User: An aspartate, small and negatively charged, sits on a β-strand of the target, GlcNAc-PI de-N-acetylase from Alphaproteobacteria. I want to understand how a minibinder might fit this part of the protein.

The target sequence is: MGSKKHIAAIMAHPDDEVLGCGGSLARLSRSGASVHIFILATGLTSRGPVDKASLLALKNQARSAANRLGATTIDFANFPDNSMDSVKLLDIVKQVESFLTKTKPDLIFTHHNGDINIDHDLTQRAVMTATRALPGTQPLDVLACEVSSSTEFGPANKRLQPHLYIRLTEDDVKAAIDALVCYEGEIRDWPHPRSAKALEHQLRLRGAECGVEAAEVFEVLRMVR

The starting binder is: GDDDDDDELLFAQVRPDPDNPGLYRVMGRFLDADGNTHTYVSPPVPADEVDDVYHEVAYRRRR

Predicted complex (target, then binder):
Amino acid sequence: MGSKKHIAAIMAHPDDEVLGCGGSLARLSRSGASVHIFILATGLTSRGPVDKASLLALKNQARSAANRLGATTIDFANFPDNSMDSVKLLDIVKQVESFLTKTKPDLIFTHHNGDINIDHDLTQRAVMTATRALPGTQPLDVLACEVSSSTEFGPANKRLQPHLYIRLTEDDVKAAIDALVCYEGEIRDWPHPRSAKALEHQLRLRGAECGVEAAEVFEVLRMVR
Amino acid sequence: GDDDDDDELLFAQVRPDPDNPGLYRVMGRFLDADGNTHTYVSPPVPADEVDDVYHEVAYRRRR
């Protein structure tokens, strides 16, 4: 982890990047890595001016959150929200490939495929397809995140496996919480699993599992050494 | 110079323009080959142009 220089987070929906890996993105950015966030499903089905204003507000909240994490960039595709299964998987893969060509990451965070949200599953599938390890490709680590209000509701036999913990400093925890609260229209009160308090409790619990004050946990989809 | 296109992006962000309500500016902060930083600030743009301007600043900026 300390030797990774180009980090990507490829997630389906705004705030998934914060809930799943926000502390780790802040940690890696503070260590000098470039961090690039790509959110796939921000498309609207409405053409009305109110829907455009709402989308711009959401994207600007995402840009504010990315700044609090120390991300280098945040970018968006226009796939339909909660309906990514209405488009060809190849179209999703092509958008991910274009992003990878621009950012050339050596580490990717993405969704877990045991998640109840179809957009999360399709996001991981597109990432794994786009990053298939053909001869001549760069070594690339790929990690699956847990995203509260989604990943933990998946079937018991498809739970995220805690293969890797990334230790967080108090500044990393603060950055993740500050980023989450940038999403003013999405923030929820405790005991909602997407609340700021729930996120902090999750980070503290995962830290306790490995003997530190705070951590994020990941399933390893691929790691090359 | 020819190498200005190779300046490293440190971050990019979008802010409402306080002088033009309803318009936005895109900012990029860059590090040149000499280790000096500079900031580009776009002209004010409407909401539906922000994404294109952000891409220009973050990925395809030229000086």
């Amino acid at each position: 982890m300390g030797s990774k220089k180009h980090i990507a987070a490829i997630m389906a929906h705004p705030d998934d990047e914060v809930l799943g890996c926000g502390g780790s993105l802040a940690r890696l950015s503070r260590s000098g890595a470039s961090v690039h966030i790509f959110i796939l499903a921000t498309g609207l089905t409405s053409r009305g001016p109110v829907d455009k204003a709402s989308l711009l507000a959401l994207k600007n909240q995402a840009r504010s959150a990315a700044n609090r994490l120390g991300a280098t960039t945040i970018d968006f595709a226009n796939f339909p929200d909660n309906s990514m299964d209405s488009v060809k998987l190849l179209d999703i893969v092509k958008q991910v490939e274009s992003f990878l060509t621009k950012t050339k990451p050596d580490l990717i965070f993405t969704h877990h495929n045991g998640d109840i949200n179809i957009d999360h599953d399709l996001t991981q599938r597109a990432v794994m397809t786009a990053t298939r390890a053909l001869p001549g490709t760069q070594p690339l680590d790929v990690l699956a995140c847990e995203v509260s209000s989604s990943t933990e509701f998946g079937p018991a036999n498809k739970r995220l496996q805690p293969h890797l913990y990334i230790r967080l400093t108090e500044d990393d925890v603060k950055a993740a919480i500050d980023a989450l609260v940038c999403y003013e229209g999405e923030i929820r009160d405790w005991p909602h699993p997407r609340s700021a308090k729930a996120l902090e409790h999750q980070l503290r619990l995962r830290g306790a599992e490995c003997g530190v004050e705070a951590a994020e946990v990941f399933e390893v989809l691929r790691m090359v050494r | 110079g020819d190498d200005d296109d190779d300046d490293e992006l440190l971050f990019a962000q979008v802010r409402p323009d306080p002088d033009n309500p309803g318009l936005y500016r895109v900012m990029g902060r860059f590090l040149d080959a000499d280790g000096n930083t500079h900031t580009y600030v776009s002209p004010p743009v409407p909401a539906d142009e922000v994404d294109d301007v952000y891409h220009e600043v973050a990925y395809r900026r030229r000086r």

Expert: Every structure here is computed, as is every verdict on whether binding rises, falls or stays level. The starting binder has no reliable pose and serves as the first working design.

User: Binder Q13 in the first strand and V50 in the helix have no defined contacts. Does Q13K+V50R give the target a stronger partner?

Expert: No, a weaker one is predicted. The pose stays uncertain, so contacts cannot explain the loss or assign it to either added positive charge.

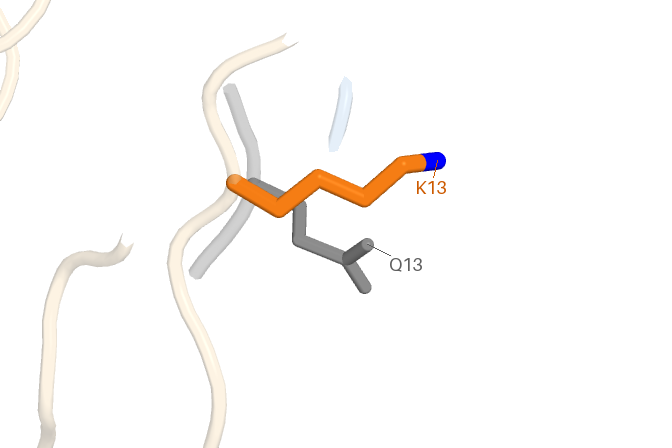
The binder's Q13K site, with the old binder overlaid on the new pose; close-ups show old side chains gray, new ones orange and target residues, where near enough, blue. Dashes in these pictures mark polar contacts in a single prediction; the discussion ignores those that don't recur across predictions.

User: Following Q13M alone, how does the binder compare with the working design?

Expert: It is predicted to bind comparably, and still has no settled placement.

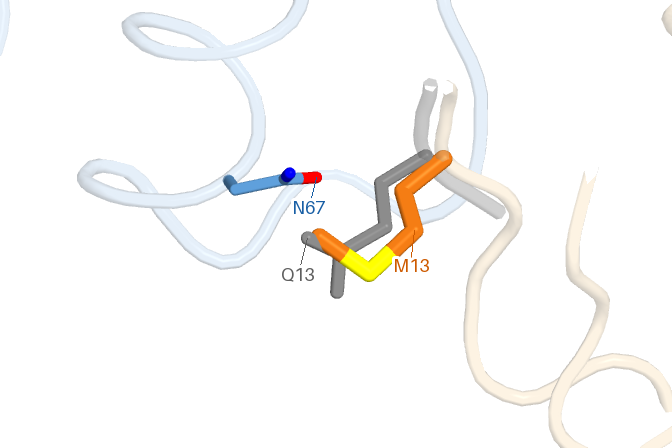
Q13M with target N67.

User: Binder H55, in the helix, also lacks defined contacts. Judge H55Q: does binding drop?

Expert: No, predicted binding climbs. A credible pose emerges, with Q55 hydrogen-bonding to target D75 and K102. Glutamine's amide can donate to a carboxylate while accepting from a lysine, which probably suits this pair. This becomes the working design.

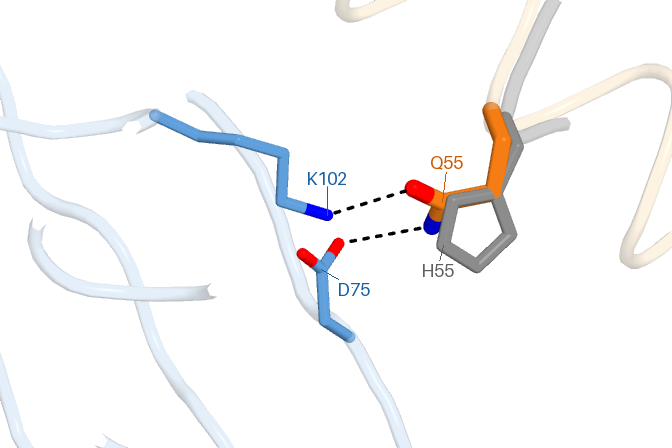
H55Q with target D75 and K102.

User: Does Q55A, at that same contact with D75 and K102, make a stronger partner?

Expert: No, a weaker one in the prediction, and the pose becomes unreliable. Alanine's side chain cannot form either hydrogen bond, which supports a role for the amide. Q55 stays.

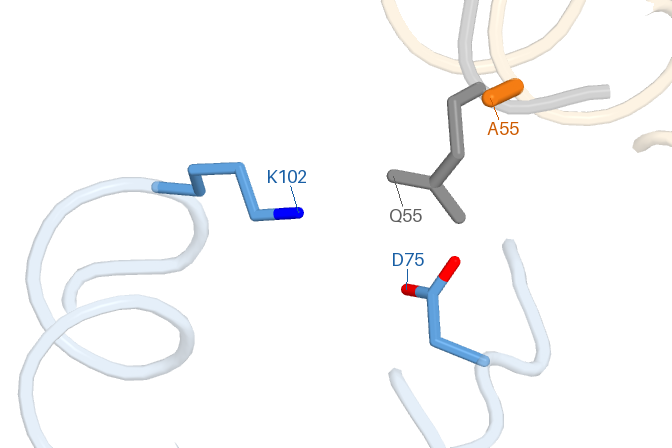
Q55A with target D75 and K102.

User: Binder Q13 now rests against target N67, while V41, in the third strand, has no lasting contact. How does Q13M+V41T compare?

Expert: Modelled binding is comparable. M13 only grazes N67 and T41 finds no steady partner, so neither mutation is kept.

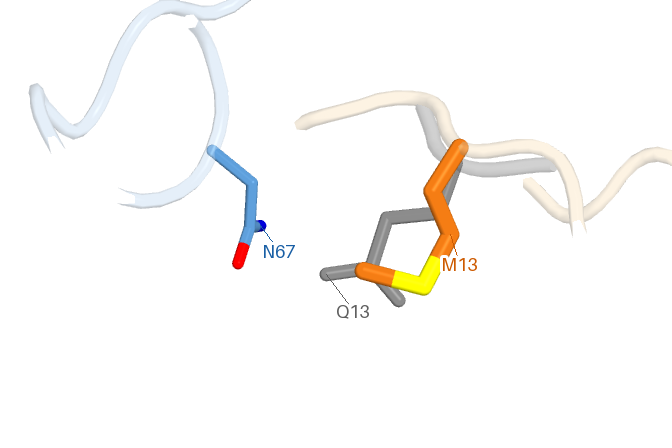
Q13M, from Q13M+V41T, with target N67.

User: Binder A47, in the helix, just brushes target L56, and Q13 lies against N67. Does binding drop with Q13M+A47P?

Expert: No, it is predicted to rise. M13 sits against N67, while P47 and binder Y24 both pack against L56. Proline's ring may offer that leucine more nonpolar surface, though A47P is not tested alone. Both mutations join the working design.

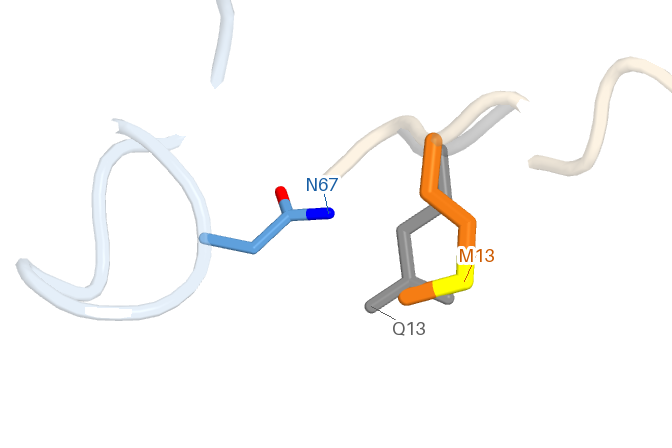
Q13M, from Q13M+A47P, with target N67.

User: The binder's helical Y59 hydrogen-bonds to target T73 and D75, and lies against both and K102. Does Y59R make a stronger partner?

Expert: No, a far weaker one is predicted, with no dependable pose. Arginine could in principle pair with D75, but it probably cannot replace a flat ring that both packs and positions a hydroxyl.

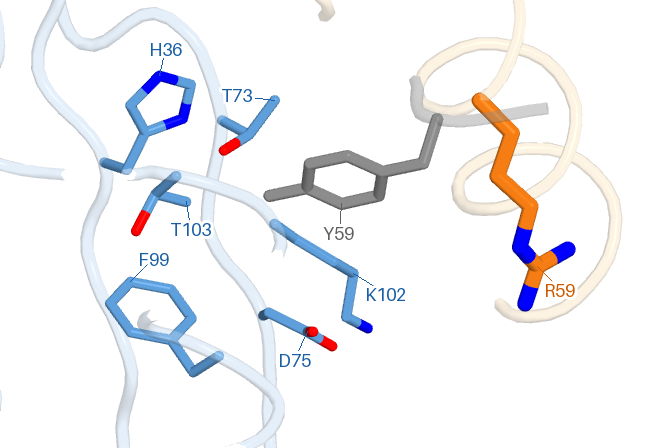
Y59R with target H36, T73, D75, F99, K102 and T103.

User: Binder M13 leans on target N67. How does M13P compare?

Expert: It is expected to bind far worse, and its placement becomes uncertain. Proline lacks a backbone NH and restricts the chain's angles, so it probably distorts a strand that accommodates glutamine or methionine.

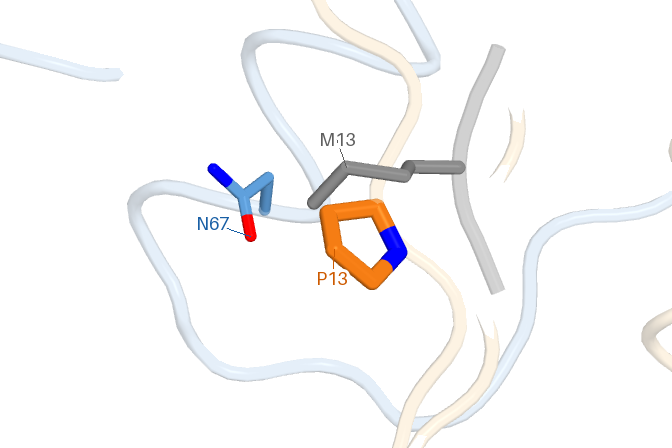
M13P with target N67.

User: Binder V50 grazes target R63, and Y59 engages T73, D75 and K102. Does binding drop with V50Q+Y59E?

Expert: Yes, steeply in the prediction, and no clear pose survives. Glutamate removes the ring and may repel D75. That fits the loss with Y59R, although V50Q could also contribute.

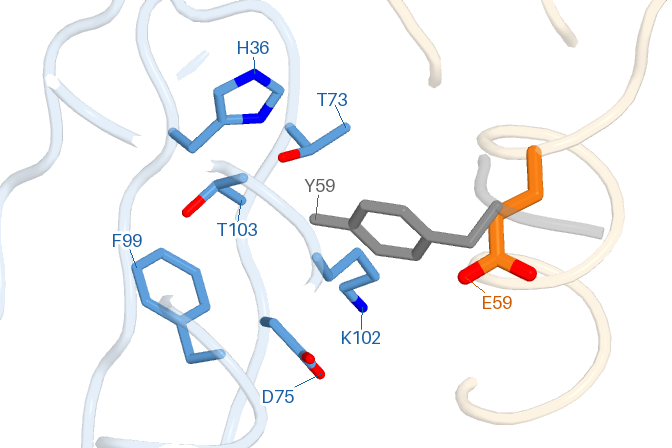
Y59E, from V50Q+Y59E, with target H36, T73, D75, F99, K102 and T103.

User: Binder L9, in the first strand, nestles against target T72. Does L9N make a stronger partner?

Expert: No, the modelled partner is much weaker. N9 holds no steady contact, and binder A12 loses its backbone hydrogen bond to T72. Binder F11, V14 and V50 gain packing against target N67, N60 and L56 respectively, suggesting a shifted fit. Leucine's nonpolar bulk may help hold the strand in place.

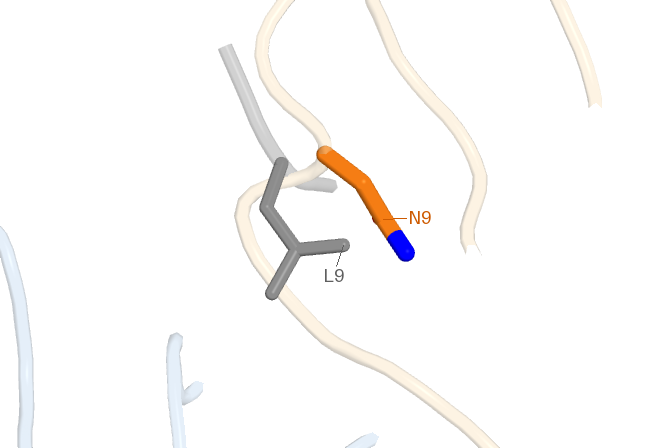
The L9N site, with the old binder overlaid on the new pose.

User: Binder Y54, in the helix, hydrogen-bonds to the backbone of target I74. How does Y54V compare?

Expert: Predicted binding is far worse, with no trustworthy pose. The likely reason is that valine has neither tyrosine's reach nor its hydroxyl, and it is also a poor helix former.

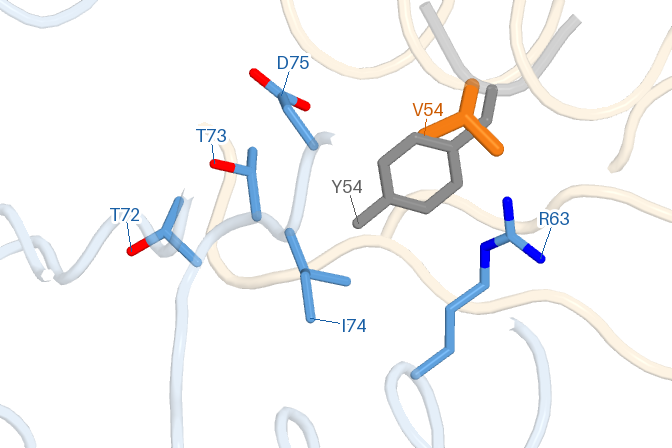
Y54V with target R63, T72, T73, I74 and D75.

User: Binder A12 makes a backbone-to-backbone hydrogen bond with target T72. Does binding drop with A12V?

Expert: No, computed binding climbs. V12 keeps that bond and adds one from its backbone to target N67, though binder Y59 stops packing against T73. Valine favors strand geometry and may steady the backbone for both bonds. The working design takes on A12V.

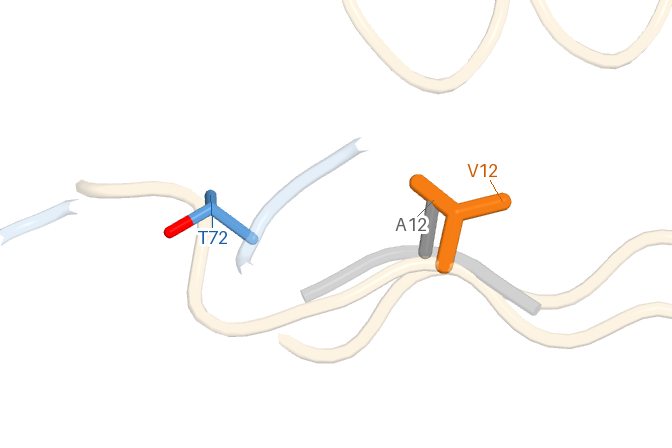
A12V with target T72.

User: Binder D5, in the acidic N-terminal loop, has no persistent target contact. Does D5A make a stronger partner?

Expert: No, an equivalent one is predicted. A5 does not engage the target either, so this charge seems to matter little. D5 stays.

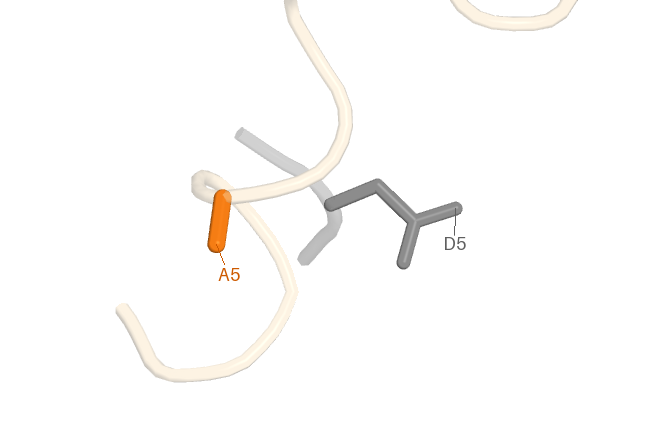
The D5A site on the binder.

User: Binder L9 rests on target T72, and nearby F11 lightly touches N67, A71 and T72. How does L9K+F11V compare?

Expert: It binds far worse in the model, and the pose is no longer clear. As with L9N, losing leucine's nonpolar contact may be responsible, but the smaller side chain at 11 could share the blame.

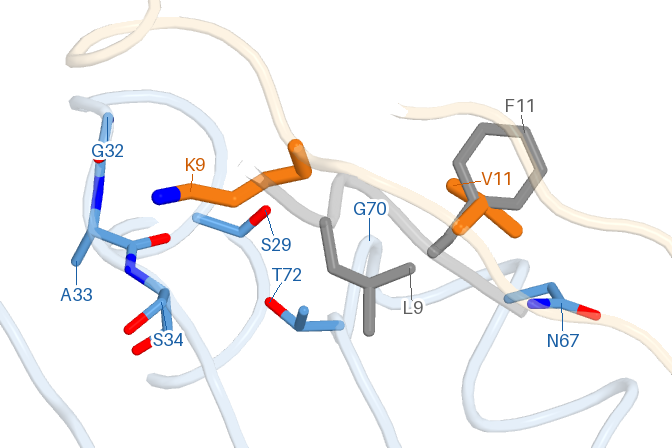
L9K+F11V overlaid on the earlier design's pose, with target S29, G32, A33, S34, N67, G70 and T72.

User: Binder V41 still has no regular partner on the target. Does binding drop with V41T alone?

Expert: No, it is predicted to hold steady. Threonine is similar in shape and likewise makes no lasting contact. The working design is unchanged.

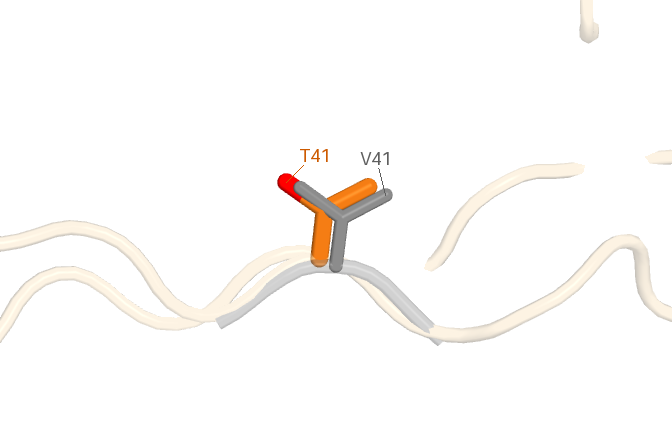
The V41T site on the binder.

User: Binder D2, in the N-terminal loop, holds no steady contact. Does D2S make a stronger partner?

Expert: No, the prediction is for an equivalent one. S2 also stays unengaged, which probably explains the indifference, and D2 is retained.

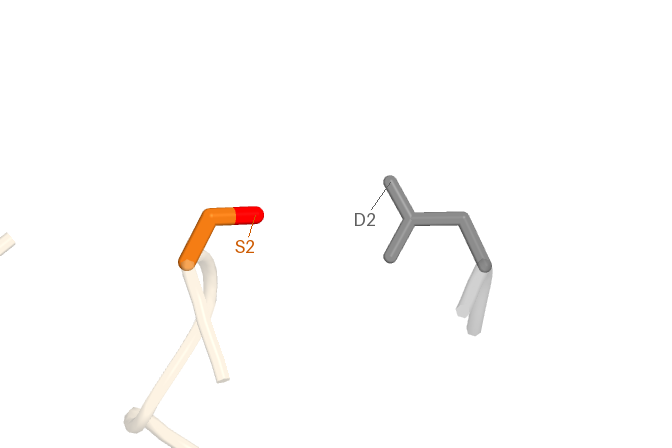
The D2S site on the binder.

User: Which design comes out best overall?

Expert: The one carrying A12V+Q13M+A47P+H55Q. It has a well-defined modelled interface and is predicted to bind far better than the start.

Its sequence is: GDDDDDDELLFVMVRPDPDNPGLYRVMGRFLDADGNTHTYVSPPVPPDEVDDVYQEVAYRRRR

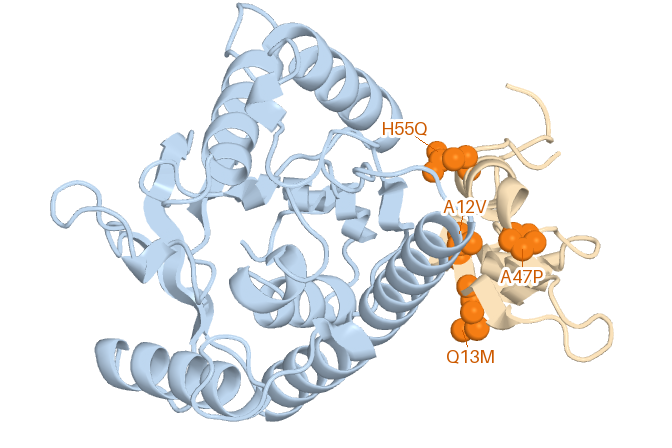
The final complex, with the target pale blue, the binder pale orange and side chains that differ from the start as orange spheres.

User: What does this target want from a binder?

Expert: On the binder's helix, the predictions favor an amide at 55 to bridge target D75 and K102, and two tyrosines. Y54 packs against target R63 and I74 and bonds to the I74 backbone, while Y59 bonds to T73 and D75 and lies against D75 and K102. Binder D51 forms salt bridges with target K59 and R63, though no variant tests it.

On the first strand, they favor nonpolar leucine at 9 against target T72, and valine at 12, whose backbone bonds to T72 and N67. Binder V14 adds packing against R63. Target L56 is covered by binder Y24 and P47, the proline being favored in combination with M13.

The predictions argue against proline at 13, polar or charged residues at 9, alanine or histidine at 55, and giving up either helix tyrosine. The mutations tried at 2, 5 and 41, which make no steady target contact, leave expected binding about the same.